# Tuning a nanobody against a YCII-related domain

The surface this nanobody covers lies where a helix runs alongside a sheet of strands, a largely hydrophobic patch rimmed with polar and acidic side chains. It belongs to a YCII-related domain protein from Actinomycetes. Every structure here is a prediction, and each verdict on binding is computed from those structures rather than measured.

Target: MKYLLIMHMDPALWESLAAERQQEVFDGHDTFQEVIRESGEMVVTKALDFPVNTVTVKVRNGAVETAQGPYVPHESFLCGYYVVDVPSKERAVELAALIPDAKLTAVEVREVIHEAGAVV

Starting nanobody: QVQLQESGGGLVAAGGSLRLSCAASGNFDPRDPMGWYRQAPGKERELVASINFGGGTFYADSVKGRFTISRDNAKNTVYLAMASLKPEDTAVYYCAASSEEGWAAQYGYIKNPDYWGQGTQVTVSS

Predicted starting complex, target first:
Amino acid sequence: MKYLLIMHMDPALWESLAAERQQEVFDGHDTFQEVIRESGEMVVTKALDFPVNTVTVKVRNGAVETAQGPYVPHESFLCGYYVVDVPSKERAVELAALIPDAKLTAVEVREVIHEAGAVV
Amino acid sequence: QVQLQESGGGLVAAGGSLRLSCAASGNFDPRDPMGWYRQAPGKERELVASINFGGGTFYADSVKGRFTISRDNAKNTVYLAMASLKPEDTAVYYCAASSEEGWAAQYGYIKNPDYWGQGTQVTVSS
Repeated sequence: MKYLLIMHMDPALWESLAAERQQEVFDGHDTFQEVIRESGEMVVTKALDFPVNTVTVKVRNGAVETAQGPYVPHESFLCGYYVVDVPSKERAVELAALIPDAKLTAVEVREVIHEAGAVV
Repeated sequence: QVQLQESGGGLVAAGGSLRLSCAASGNFDPRDPMGWYRQAPGKERELVASINFGGGTFYADSVKGRFTISRDNAKNTVYLAMASLKPEDTAVYYCAASSEEGWAAQYGYIKNPDYWGQGTQVTVSS
């Protein structure tokens, strides 16, 4: 079963951290990736750009409309995700708890119920 | 090949301000993070501030609130505005860039710089 492990970041919280604490987050991601690579559970990870660089696209009456920023503005934002292939939701939750962001903000665990596209 | 050209160093009195700039040229990827390291006499080179394409920043604790990094993505140029300068800020300042990806880059951190400028001297007199 595949699960999306969704990381969120609060910019104010992040900027309040001492540099050593921020470096622990970077190192914790490296360590986590080693764990899931060695276990064979890692599928992919993506880090995303900041929400200020988001373009929101709508189509209304056949017209394309664009706006700067996210569709739903919030004090925290989706900063990235992991996809893991695991035997159970319980295992996905265990893995999410190892991600450094779980100690600062939170990690959402959401099952992938449909998958399409080229294998890369 | 990527070339990094620094400018704006010099001598300034304590409490003063300077603004450094660094322009990237060659086959530089505009999305790569850029930043500033410094090396004081007898010390190791340390990361001072860095910024990614999206505006995510990282600062050493010693410069937070006094230094501001900014980036002009159209010119591939990074700036370091240094205010409230102290004698302890005296160092050679090096522009740096990295092609390395990872979660550190999401936060504007340069983990392992691939490219360095020649350095510019900043001297803060007491």

Residues are numbered sequentially along each chain, without an antibody numbering scheme. The nanobody's CDR3 loop spans the target's helix, around F26, and the strands, while CDR2 sits near the target's A19 and Q22. Each round makes substitutions in the current lead, the best nanobody so far, and is judged against it.

## Round 1: Y107F

Y107, in CDR3, rests against the target's M9, W14 and F26, and Y107F removes its hydroxyl. Predicted binding is essentially unchanged, so the starting design remains the lead. Phenylalanine keeps the same hydrophobic neighbours, suggesting that the ring does the work here.

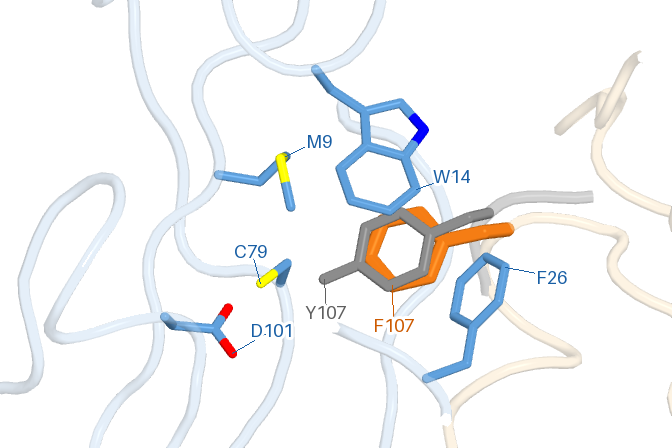
Y107F with target residues M9, W14 and F26, showing the old side chain in gray, the new one in orange and the target's residues in blue. Each close-up shows one of several predicted models, with close polar atoms joined by dashes; some don't hold up in repeat predictions, and the text doesn't count them.

## Round 2: G54N and F58W

Both substitutions fall in CDR2, where G54 makes a backbone hydrogen bond to the target's N53 and F58 touches the target's A19, Q22 and F26. The pair is predicted to strengthen binding and is carried forward.

N54 now contacts and hydrogen-bonds to the target's D49. W58 covers A19, Q23 and F26 and hydrogen-bonds to Q22, which a phenylalanine ring cannot do. Either change could explain the gain.

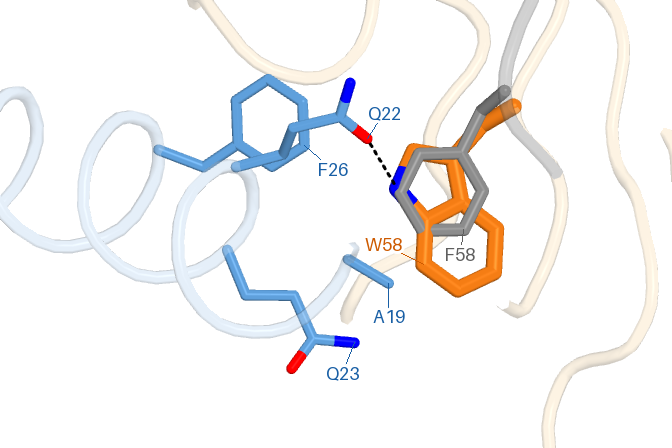
F58W beside the target's A19, Q22, Q23 and F26.

## Round 3: W103P

W103 reaches from CDR3 across the target's M7, H29, K46, A47, C79, G80 and Y82, and hydrogen-bonds to Y82. With proline in its place, computed binding stays about level, and the lead keeps its tryptophan.

P103 touches only the target's H29. The contacts do not explain why so much can be lost at so little cost, a reminder that a well-buried residue need not be essential.

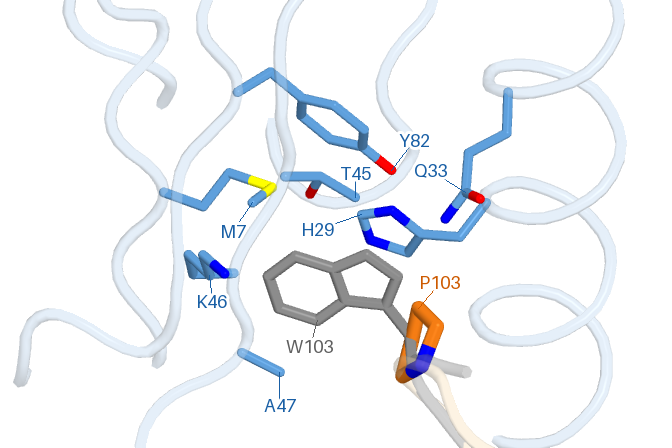
W103P among the target's M7, H29, K46, A47 and Y82.

## Round 4: G56R

G56R adds a long, charged side chain to CDR2, at a glycine that only grazes the target's F50. Predicted binding is weaker, and the glycine stays.

R56 lies against F50 but finds no salt bridge, and the nanobody's Q106 loses a hydrogen bond to the backbone of the target's C79. Making room for arginine may shift the binder slightly.

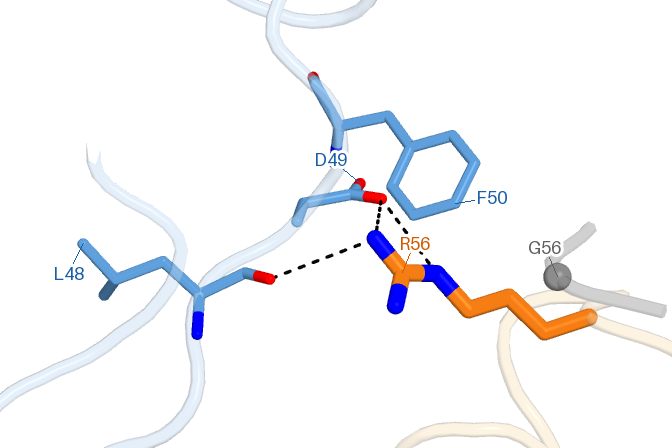
G56R near the target's L48, D49 and F50.

## Round 5: Y109H and K111R

In the lead's CDR3, Y109 leans on the target's Q23 and F26, and K111 forms salt bridges with the target's D27 and D30. Changing both is predicted to impair binding, so the pair is dropped.

H109 still touches F26 and hydrogen-bonds to Q23, while R111 keeps the salt bridges. These contacts offer no clear reason for the loss, and neither substitution can be blamed alone.

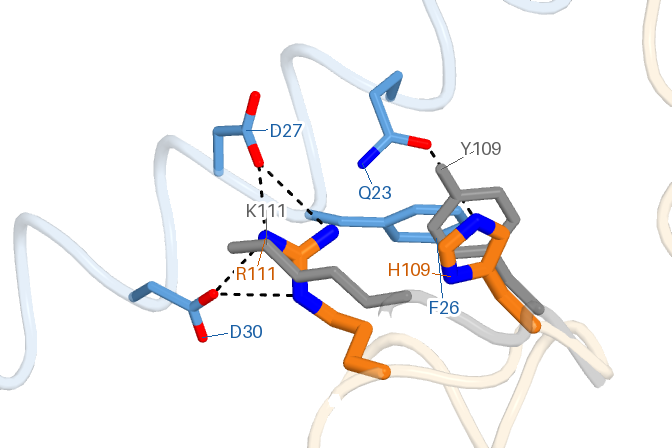
Y109H and K111R alongside the target's Q23, F26, D27 and D30.

## Round 6: N54D and A104L

N54 hydrogen-bonds to the target's D49, and A104, in CDR3, touches the target's F26. With aspartate and leucine at these positions, computed binding drops sharply, leaving the lead as it was.

The variant cannot be placed reliably on the target, so there are no new contacts to read. Repulsion between D54 and the target's D49 is plausible, though a poor fit for leucine could also contribute.

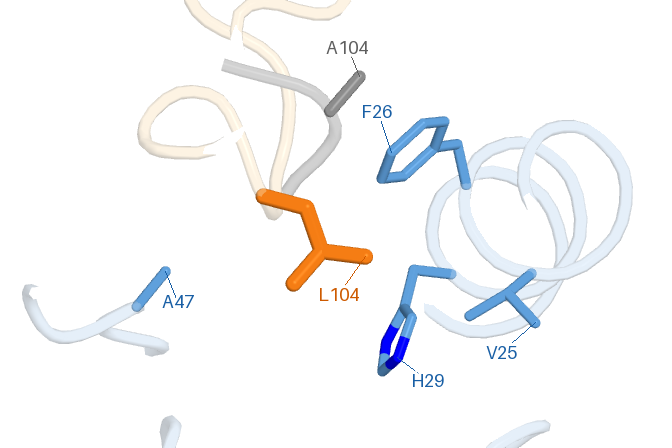
A104L near the target's V25, F26, H29 and A47.

## Round 7: Y109Q

Y109Q swaps the ring lying against the target's Q23 and F26 for a flexible amide. Predicted binding is much weaker, and the substitution is discarded. No dependable binding mode emerges, perhaps because F26 needs a flat aromatic partner at this position.

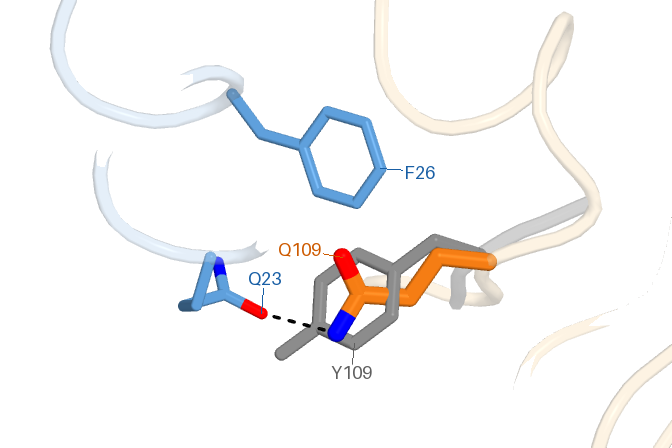
Y109Q next to the target's Q23 and F26.

## Round 8: Y109P

The same tyrosine, still against the target's Q23 and F26, now becomes proline. This is predicted to weaken binding severely, so the lead is unchanged. The model of the complex is again too uncertain to interpret. Proline has no aromatic face to offer F26, and its constrained backbone may also distort CDR3.

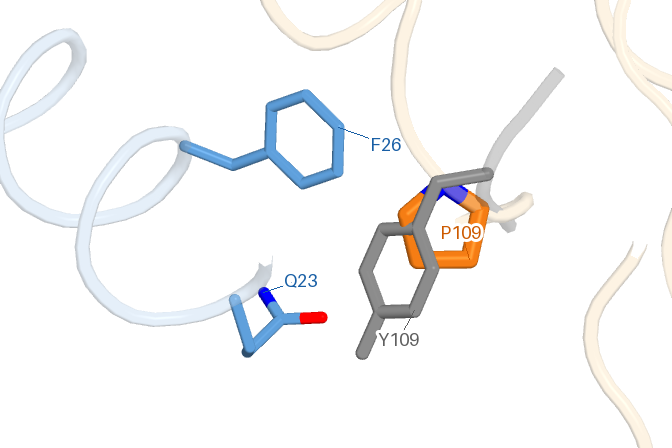
Y109P with the target's Q23 and F26.

## Round 9: A104Y

A104 touches only the target's F26, and A104Y gives it a large aromatic side chain. Computed binding goes up, making this variant the current lead.

Y104 contacts the target's V25, F26, H29, C79 and D101, and hydrogen-bonds to D101. It appears to fill a hollow that alanine leaves empty, with a polar partner waiting for its hydroxyl. Size alone is therefore an unlikely objection to leucine in round 6. Nearby, the nanobody's Q106 gains contact with the target's F50 but loses its hydrogen bond to the C79 backbone.

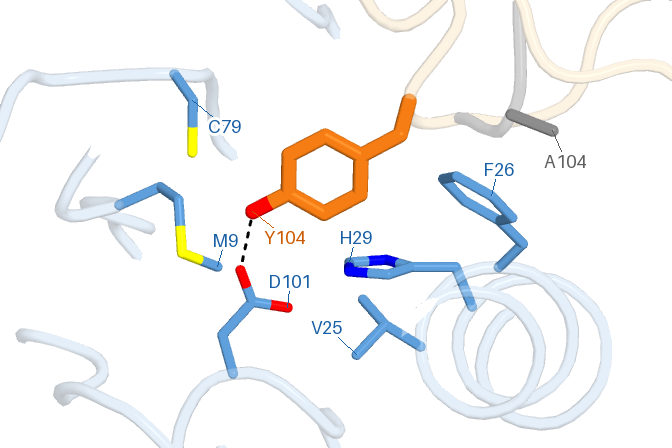
A104Y amid the target's V25, F26, H29, C79 and D101.

## Round 10: Y107D and Y109R

Y107 now touches the target's W14, F26 and F50, while Y109 contacts F26 and hydrogen-bonds to Q23. Replacing both with charged residues is predicted to impair binding badly, and neither is kept.

The prediction yields no trustworthy complex. Putting charges against a hydrophobic patch while removing both rings from F26 is probably costly, though each substitution's share is unknown.

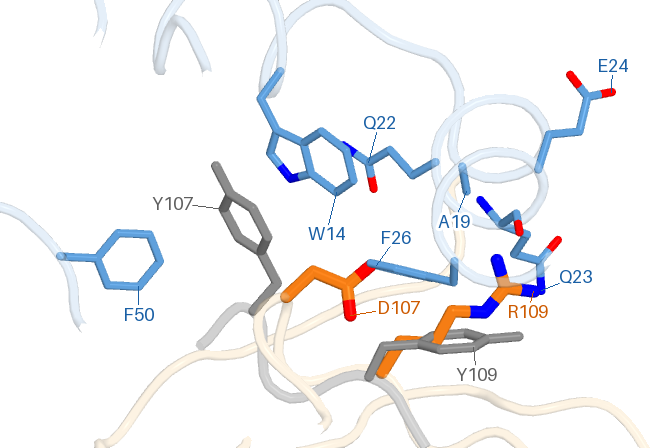
Y107D and Y109R laid onto the earlier design's pose, with the target's W14, Q23, F26 and F50.

## Round 11: W58Q and K111D

W58 covers the target's A19, Q23 and F26 and hydrogen-bonds to Q22, while K111 pairs with the target's D30. With glutamine and aspartate there, predicted binding is far weaker, and the lead stands.

Q58 touches only F26, D111 puts a negative charge close to D30, and the nanobody's Y107 slips off F26. Lost packing and repulsion may both contribute. Hydrogen bonds gained by the nanobody's N54 and Q106 do not compensate.

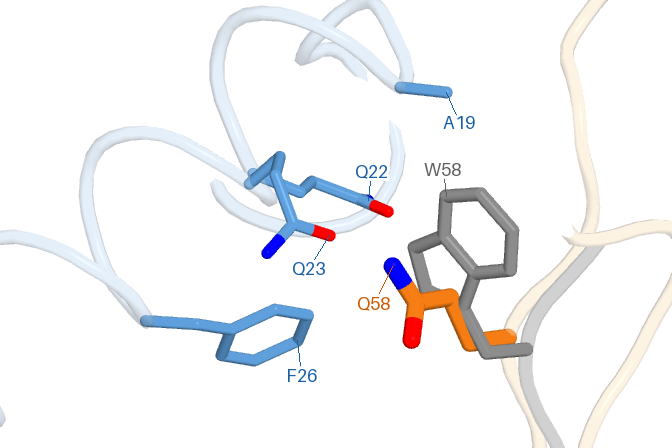
W58Q beside the target's A19, Q22, Q23 and F26.

## Round 12: W58F

W58F restores the original residue where tryptophan meets the target's A19, Q22, Q23 and F26. Computed binding goes down, so W58 stays.

F58 still reaches A19, Q23 and F26, but the hydrogen bond to Q22 is gone. That loss likely matters, even with new hydrogen bonds from the nanobody's N54 and K64. The result suggests that tryptophan contributes to the gain in round 2.

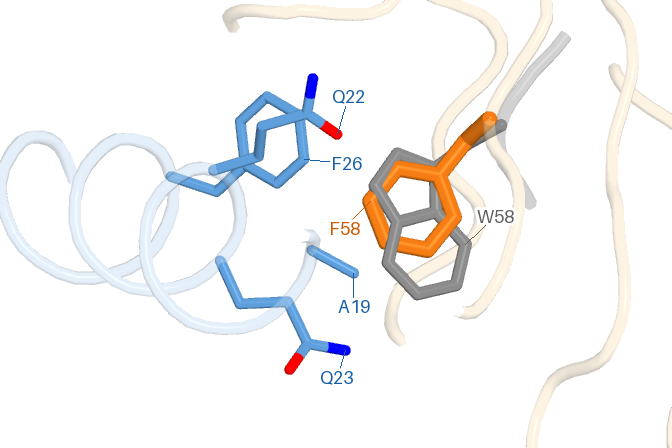
W58F with the target's A19, Q22, Q23 and F26.

## Round 13: Y107I

Y107I puts a branched hydrophobic side chain in place of the ring touching the target's W14, F26 and F50. It is predicted to weaken binding and is not adopted.

I107 contacts the target's M9, W14 and F26 but misses F50, and the nanobody's Y109 loses its hydrogen bond to Q23. Since phenylalanine is tolerated in round 1, aromatic shape seems to count as well as hydrophobicity.

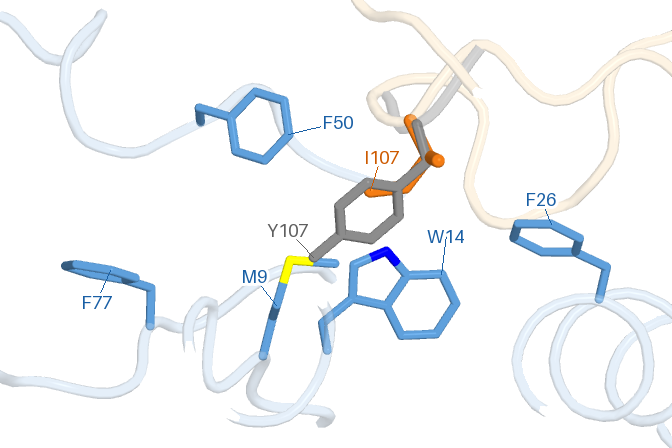
Y107I among the target's M9, W14, F26 and F50.

## Round 14: Y109H

Y109, which touches the target's F26 and hydrogen-bonds to Q23, becomes histidine, this time with K111 left alone. Predicted binding is much stronger, and the variant takes over as the current lead.

H109 keeps a ring against F26 and hydrogen-bonds to the target's D30 instead. The nanobody's W58 gains packing against the target's Q22, while Q106 gains it against L48 and recovers its bond to the C79 backbone. The smaller polar ring may let the whole interface settle. The contrast with round 5 could reflect K111R there, Y104 here, or both.

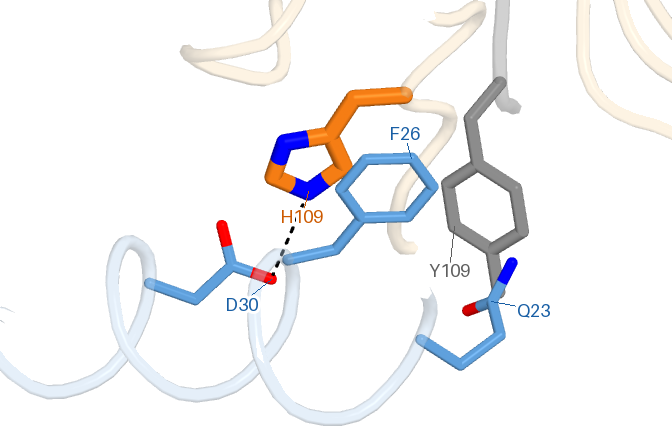
Y109H near the target's Q23, F26 and D30.

## Round 15: W58F

W58 now touches the target's A19, Q22, Q23 and F26 and hydrogen-bonds to Q22. Substituting phenylalanine in this lead is predicted to impair binding, so tryptophan is retained. F58 reaches only A19 and F26. As in round 12, the larger ring and its hydrogen bond appear to matter.

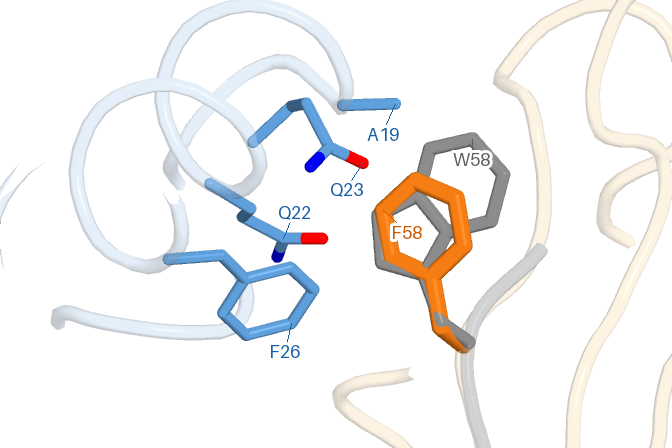
W58F next to the target's A19, Q22, Q23 and F26.

## What this target wants

The best design is the lead from round 14, carrying G54N, F58W, A104Y and Y109H. Its interface is modelled with confidence, and its predicted binding is much stronger than that of the starting nanobody.

Final nanobody: QVQLQESGGGLVAAGGSLRLSCAASGNFDPRDPMGWYRQAPGKERELVASINFNGGTWYADSVKGRFTISRDNAKNTVYLAMASLKPEDTAVYYCAASSEEGWYAQYGHIKNPDYWGQGTQVTVSS

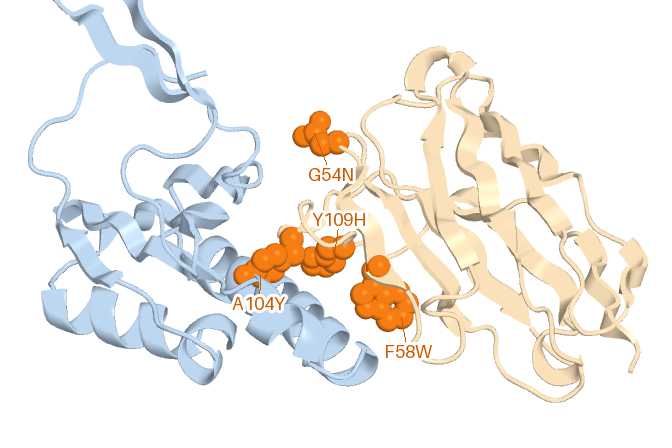
The whole final complex, with the target in pale blue, the binder in pale orange and side chains that differ from the start as orange spheres.

The predictions favor surrounding the target's F26 with aromatic rings, from nanobody positions 58, 104, 107 and 109. The preferred rings at three of these also reach a polar partner on the target: W58 bonds to Q22, Y104 to D101 and H109 to D30. At 107, tyrosine and phenylalanine look comparable.

Around that core, the nanobody's K111 supplies a positive charge for the target's D30, and Q106 bonds to the backbone of the target's L48 and C79, although no round varies it. W103 covers much of the sheet, yet proline is tolerated there in an earlier lead. N54 has no contact in the final model, so its value is uncertain.

The predictions argue against arginine at 56 and against giving up the rings at 58, 107 or 109. More tentatively, since those substitutions come only in pairs, they discourage charges beside the target's F26 and acidic residues facing its D30 or D49.